Designing a minibinder against a bacterial DUF4258 protein

A helical histidine, able both to form hydrogen bonds and to pack against aromatic rings, is the most distinctive residue of the binding site on our target, a bacterial DUF4258 domain-containing protein. We compare variants of a 70-residue helical minibinder directed at this site. All structures and effects on binding are inferred by computation, not observed in experiments.

Target sequence: MKEIIYSSHLKFRIKMRNIPFLLPKQIYQNAKERYFDVATGNKVAIKRVLYNGGERDMMVAYEENTSEIILITIHPLKLLQKFNRIKTKRWKKL

Starting binder: MKKVDRREYEAKGREYIRFMKSQGYTAERILSFVEMELLRAYDDRAEGSYYTRFDLAFYEFVRDELLKLL

Modelled complex:
């Protein structure tokens, strides 16, 4: 129901890094794992996707208010990074 | 293998700031995006595959430019 909006920061980042325009939205919509990141105050959605010729986890950071989902940034996620952030309770499961 | 070109990342950084301001963002809000990216880049430093040396120089330059405005 909420509208999904790309932040201007995300728009610039995906152009700068040649990331497919629809990929951040697809990751947000289809993510099987979601966390709250206490260090940034953003929510993060994680999905394994094809990126640069291989499968890997990608995370999309987003904000949420009553009417909107605002996608903030996107980048690949290493397995060790994910475990460490969960272990240290930086990421809290949603 | 290219060395990071200062003229390139500075030009891209000024382009980013100009774009973000044109979208109505304050310097403080732009800085918050940049600091978030730097936080992630420093976490990811051991392998540069996600944040290249160019990305790091770019975001650091943008941060420094924005701090001049505050």
């Amino acid at each position: 129901m909420k509208e999904i909006i790309y932040s201007s920061h995300l728009k610039f980042r995906i152009k700068m890094r040649n990331i497919p325009f629809l990929l951040p939205k697809q990751i947000y919509q289809n993510a099987k794992e979601r966390y709250f990141d206490v260090a940034t105050g953003n929510k993060v959605a994680i999905k394994r996707v094809l990126y640069n010729g291989g499968e890997r986890d990608m995370m999309v950071a987003y904000e949420e208010n009553t009417s909107e989902i605002i996608l903030i940034t996107i980048h690949p996620l290493k397995l060790l990074q994910k475990f460490n952030r969960i272990k240290t309770k930086r990421w809290k499961k949603l | 293998m290219k060395k990071v070109d200062r003229r390139e990342y500075e030009a891209k950084g000024r382009e980013y700031i100009r774009f973000m301001k044109s979208q109505g963002y304050t310097a403080e809000r732009i800085l918050s995006f940049v600091e978030m990216e730097l936080l992630r880049a420093y976490d990811d430093r051991a392998e540069g595959s996600y944040y290249t040396r160019f990305d790091l120089a770019f975001y650091e330059f943008v941060r420094d430019e924005l701090l001049k405005l505050l």

The histidine is target His9, which shares a helix with Ser8, Phe12, Arg13, Met16 and Arg17. Binder helices 1 and 3 lie against this stretch. Binder helix 2 also reaches the target's strand residues Ile72, Thr73 and His75, and its basic residues Arg85 and Arg90. Each round makes substitutions in the best design so far, called the reference, which is initially the starting binder.

1. E37S, in binder helix 2, is predicted to bind more weakly than the reference. Binder Glu37 hydrogen-bonds to target His9 and Thr73, rests against both, and forms a salt bridge with Arg13. Serine keeps only the hydrogen bond to His9. The likely explanation is that a short, neutral side chain cannot link the target's helix and strand as the carboxylate does.

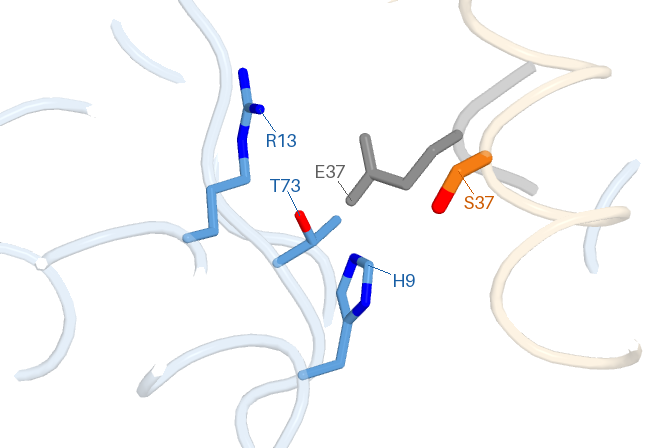
E37S beside target His9, Arg13 and Thr73, with the old side chain in gray, the new one in orange and target residues in blue. Only one of the repeated predictions is pictured each time, with dashes for its possible hydrogen bonds; some don't hold up in repeat predictions, and the text doesn't count them.

2. Y16I in helix 1 and D55E in helix 3 together give a far poorer predicted binder. In the reference, binder Tyr16 hydrogen-bonds to target His9 and lies against His9 and Phe12, while binder Asp55 pairs with target Arg17. The variant cannot be placed reliably on the target, and this round alone does not separate the two substitutions.

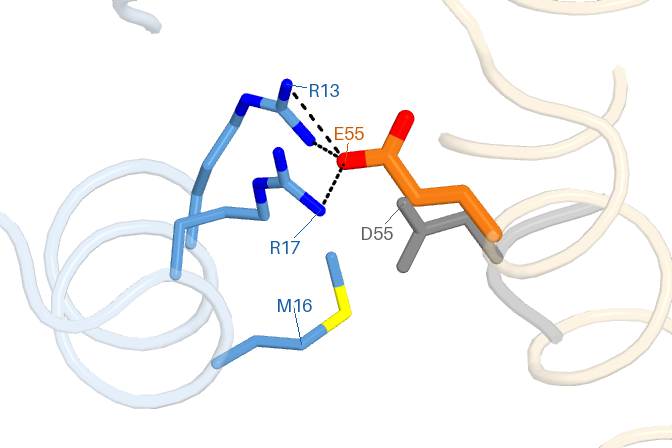
D55E with target Arg13, Met16 and Arg17.

3. Y16I alone underperforms heavily in silico, again without a dependable binding geometry. Isoleucine is hydrophobic but has neither tyrosine's flat ring nor its hydroxyl, so it probably cannot reproduce the contacts with target His9 and Phe12. This substitution is enough to cause a large loss, which leaves the effect of D55E unknown.

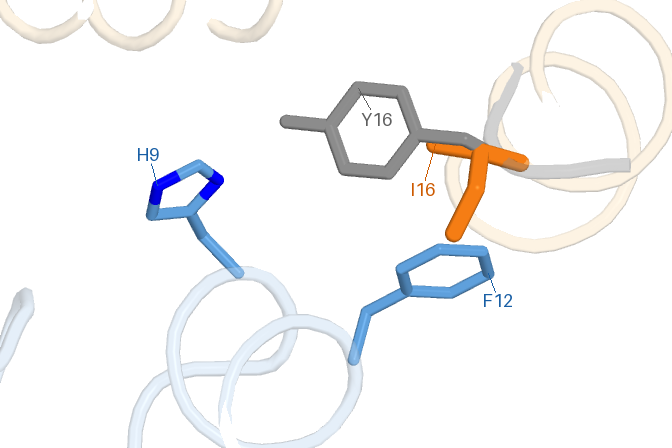
Y16I near target His9 and Phe12, with the variant superimposed on the earlier design's pose.

4. The pair E37N and Y50H is far inferior by the score. Binder Asn37 only grazes target His9 and Thr73 and has no charge to offer Arg13. In helix 3, binder Tyr50 hydrogen-bonds to target Arg17 and Arg56 and lies against Arg56, Pro76 and Lys78, whereas histidine finds no lasting partner. Round 1 makes the loss of glutamate a plausible contributor, but both substitutions may matter.

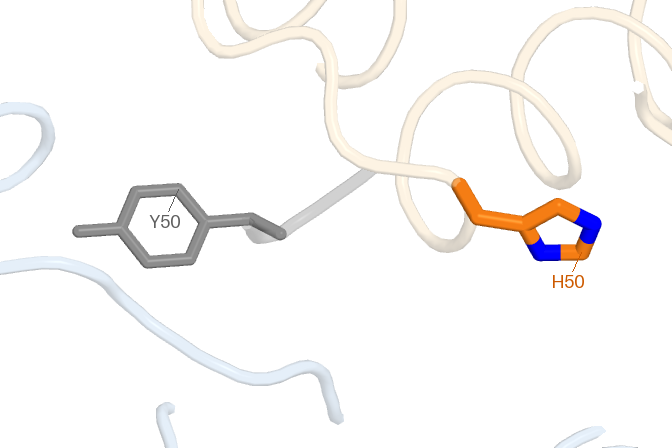
Y50H, with the old binder overlaid on the new pose and no target residue near enough to draw.

5. Q23M, in helix 1, leaves predicted binding about the same. Binder Gln23 touches target Ser8 and hydrogen-bonds to it, while methionine keeps the contact without the bond. That hydrogen bond therefore seems dispensable, perhaps because water can satisfy the serine equally well. The starting binder remains the reference.

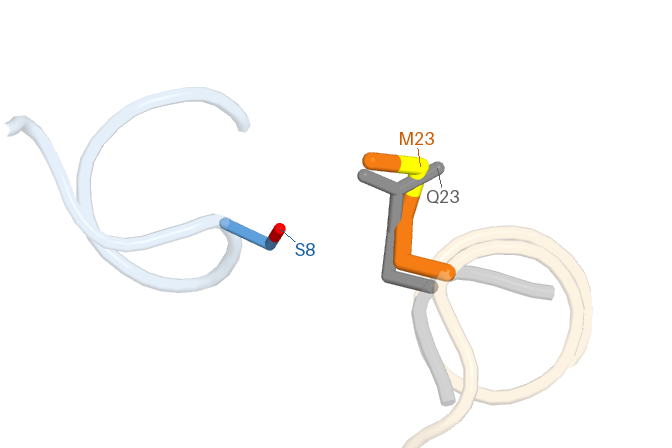
Q23M next to target Ser8.

6. With E37H, the design is predicted to bind much more weakly. No trustworthy arrangement of the complex emerges, so we can reason only from what is removed. A bulky, mostly neutral imidazole is presumably a poor replacement for a flexible carboxylate among target His9, Arg13 and Thr73.

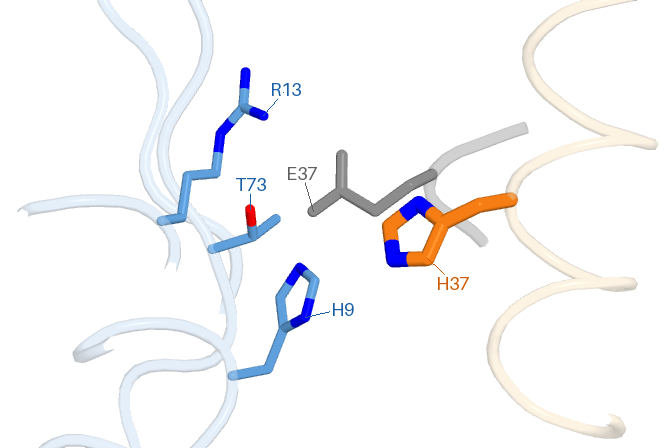
E37H among target His9, Arg13 and Thr73.

7. Combining F19L in helix 1 with R29S in helix 2 makes a much poorer predicted binder. Binder Phe19 covers target Ser8 and Phe12, and binder Arg29 forms a salt bridge with target Glu63. Leucine offers less surface and serine has no charge, so either could be responsible. The variant's position is too uncertain for its contacts to settle the question.

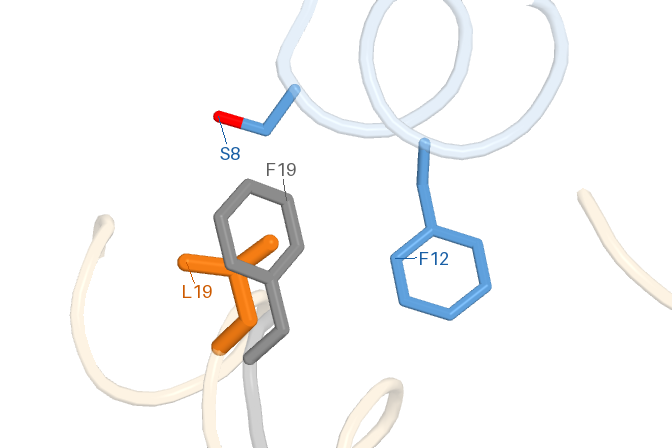
F19L facing target Ser8 and Phe12.

8. D43E, in helix 2, is predicted to bind more tightly. Both aspartate and glutamate form salt bridges with target Arg85 and Arg90, although the extra methylene may let the carboxylate reach them more comfortably. Binder Tyr50 also shifts its packing from target Arg56 and Lys78 to Arg17 and His75, so the gain need not be wholly local. This variant becomes the reference.

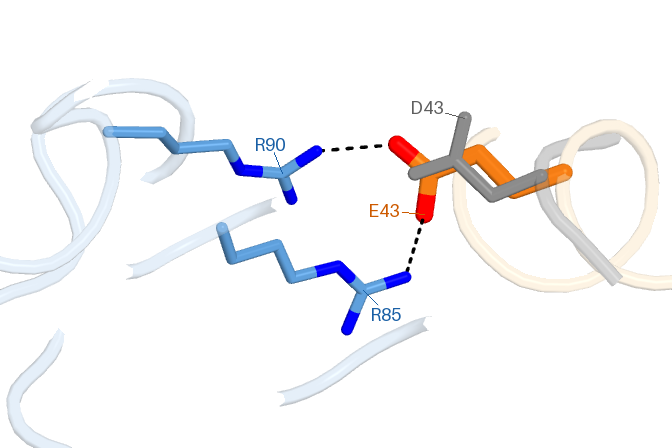
D43E with target Arg85 and Arg90.

9. Y25R, in the loop after helix 1, is far inferior by the score. Binder Tyr25 rests on target Ser8 and hydrogen-bonds to its backbone, whereas arginine makes no persistent contact. Binder Lys12 also leaves target Phe12, binder Gln23 loses its hydrogen bond to Ser8, and binder Arg29 loses its bridge to target Glu63. The ring may help seat this whole side of the interface.

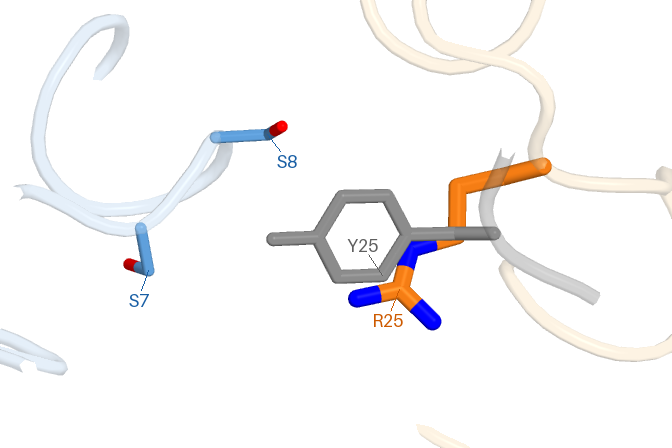
Y25R beside target Ser7 and Ser8.

10. Y51A, in helix 3, outperforms the reference in silico by a wide margin. Binder Tyr51 lies against target Arg13 and His75, while alanine merely brushes Arg17. Elsewhere, binder Leu39 gains contact with target Arg90 and binder Asp44 pairs with target Arg85, although binder Tyr25 and Tyr50 lose hydrogen bonds. One interpretation is that removing a bulky ring lets helix 2 settle more favorably. The new reference carries D43E and Y51A.

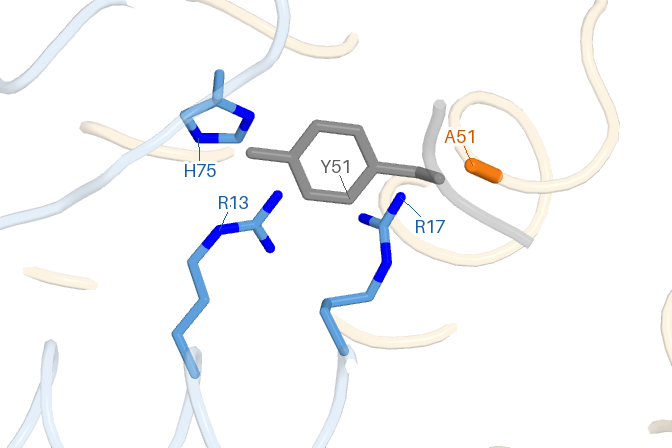
Y51A near target Arg13, Arg17 and His75.

11. A variant carrying Y25K and D55L is predicted to bind far more weakly. In the binder's loop, lysine scarcely reaches target Ser8, where tyrosine packs. In helix 3, leucine gives up the salt bridges from binder Asp55 to target Arg13 and Arg17, putting a nonpolar group near positive charges. The first change echoes round 9, so we cannot tell how much the second adds.

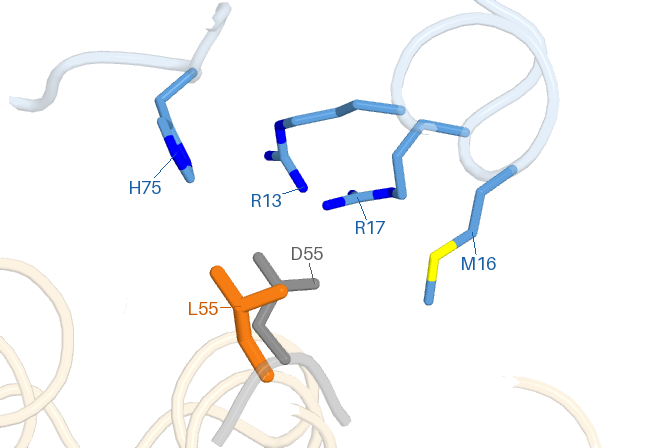
D55L with target Arg13, Met16, Arg17 and His75.

12. Q23E is about level with the reference by the score. Like glutamine, glutamate touches target Ser8 and hydrogen-bonds to it. A serine hydroxyl can donate to either an amide or a carboxylate, and the added charge brings no new partner. The substitution is not kept.

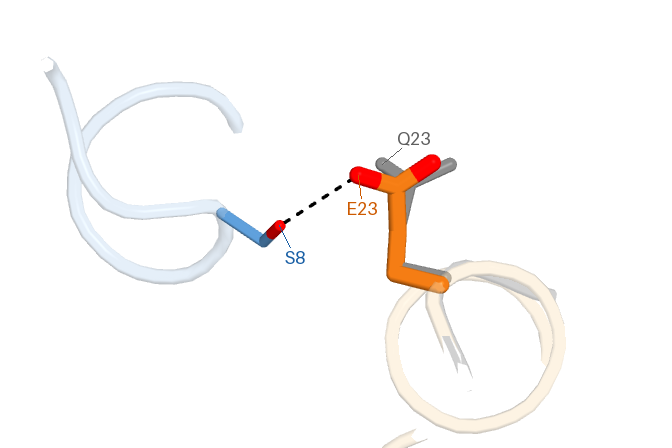
Q23E alongside target Ser8.

13. Q23E together with L39N, in helix 2, gives a comparable predicted binder. Binder Glu23 again preserves the interaction with target Ser8. Binder Leu39 leans on target Ala39 and Arg90, and asparagine holds neither contact. Since Q23E alone is neutral, the leucine's packing appears to contribute little. Neither substitution is carried forward.

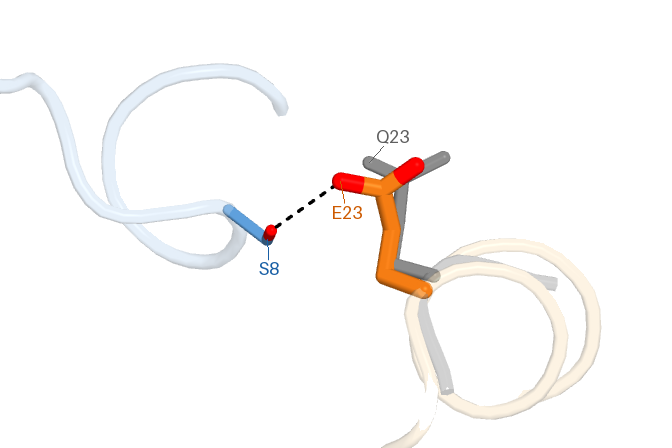
Q23E and target Ser8 in the variant that also carries L39N.

14. E47D, in helix 2, makes no appreciable difference in silico. Binder Glu47 both packs against target Lys78 and forms a salt bridge with it, and the shorter aspartate retains just the bridge. Acid length seems to matter less here than at binder position 43, and the reference stands.

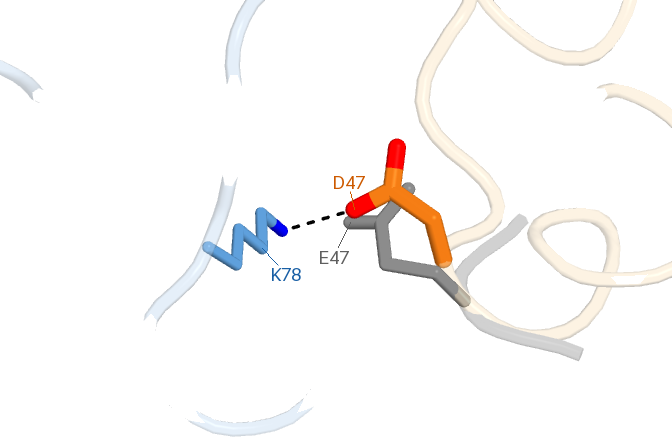
E47D opposite target Lys78.

15. E15Y, in helix 1, is predicted to bind about as tightly as the reference. Glutamate and tyrosine both lie against target Phe12, so an aromatic partner brings no evident advantage. Binder Phe58 gains contact with Phe12 and binder Tyr25 regains its hydrogen bond to the Ser8 backbone, while binder Asp44 loses its bridge to target Arg85. These shifts may cancel, and Glu15 stays.

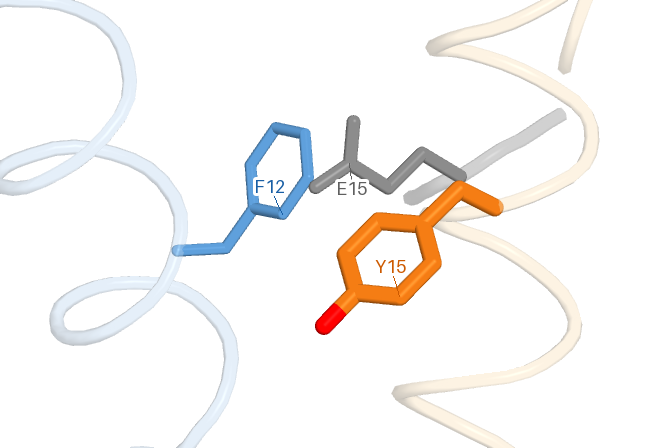
E15Y against target Phe12.

16. M20V in helix 1, combined with E37R, underperforms severely in silico and yields no reliable model of the complex. In the reference, binder Met20 covers target Ser8 and His9, and binder Glu37 hydrogen-bonds to target His9, Thr73 and His75. Valine has less reach, and arginine reverses the charge near target Arg13. Earlier rounds cast suspicion on E37R, but M20V is not tested alone.

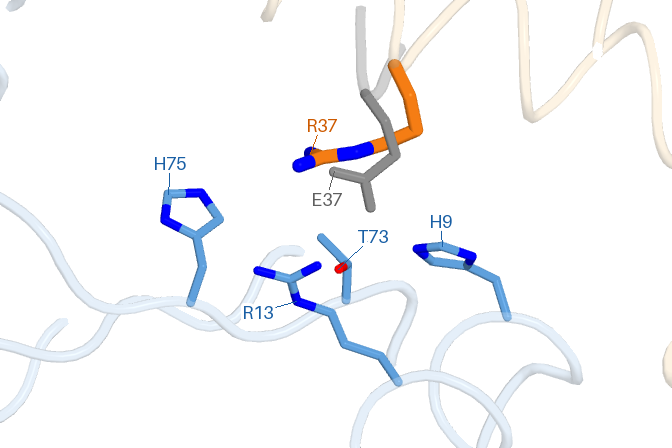
E37R among target His9, Arg13, Thr73 and His75.

17. R40Y and E47S, both in helix 2, give a better predicted binder. Binder Arg40 lies against target Met59 and His75, but its charge sits close to target Arg85 and Arg90. Tyrosine keeps that packing and extends it to Arg85. Binder Ser47 hardly reaches target Lys78, which now pairs with binder Asp44 as that residue leaves Arg85, and binder Glu37 regains its bridge to target Arg13. Relief of repulsion is a plausible cause, though neither substitution is isolated. Both enter the reference.

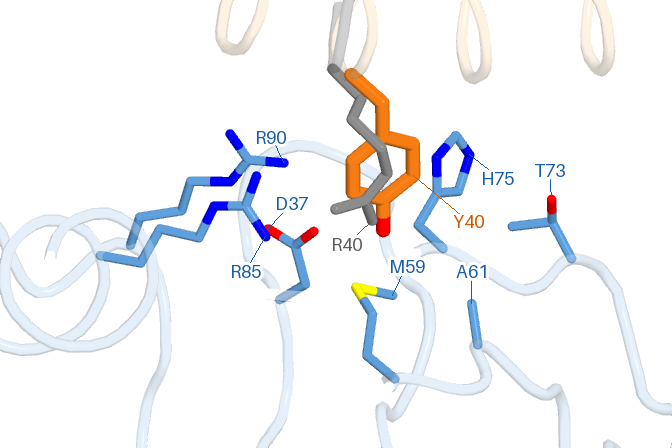
R40Y surrounded by target Asp37, Met59, Ala61, Thr73, His75, Arg85 and Arg90.

18. L56I and F58H, both in helix 3, leave the design essentially tied with the reference by the score. Neither leucine nor isoleucine at binder position 56 engages the target consistently, and histidine at 58 rests on target Met16 as phenylalanine does. Binder Tyr40 gains a hydrogen bond to target Asp37, with no evident net benefit. The pair is not retained.

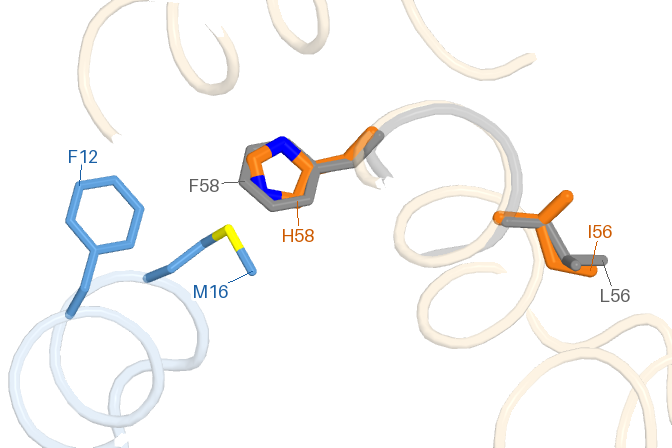
F58H and L56I, shown with target Phe12 and Met16.

The best design overall is the reference from round 17, which carries R40Y, D43E, E47S and Y51A. It is predicted to bind far more tightly than the starting binder, and its interface is modelled with confidence.

Final binder: MKKVDRREYEAKGREYIRFMKSQGYTAERILSFVEMELLYAYEDRASGSYATRFDLAFYEFVRDELLKLL

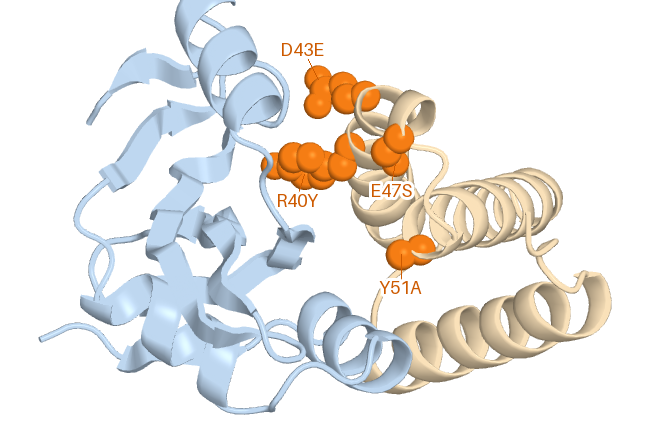
The final complex, with the target in pale blue, the binder in pale orange and the side chains that differ from the start as orange spheres.

What does this target want from a binder? The predictions favor a close fit around target His9, with binder Glu37 supplying a carboxylate that also reaches Arg13, Thr73 and His75, and binder Tyr16 supplying a ring and a hydroxyl. Every variant that replaces either residue fares worse. They also favor tyrosine over a long basic side chain at binder position 25, against target Ser8. Hydrophobic Phe19 and Met20, basic Arg29 and acidic Asp55 are prudent to keep in the binder, although the evidence for them comes only from paired substitutions.

Toward target Arg85 and Arg90, the predictions favor glutamate over aspartate at binder position 43, and a neutral aromatic over arginine at 40, at least alongside serine at 47. At binder position 51 they strongly favor small alanine over bulky tyrosine, even at the cost of direct contacts. Binder positions 15, 23, 39, 47, 56 and 58 tolerate the alternatives tried. The things to avoid, on this computed evidence, are disrupting the network around target His9, crowding target Arg13 and His75, and bringing positive charge toward the target's arginines.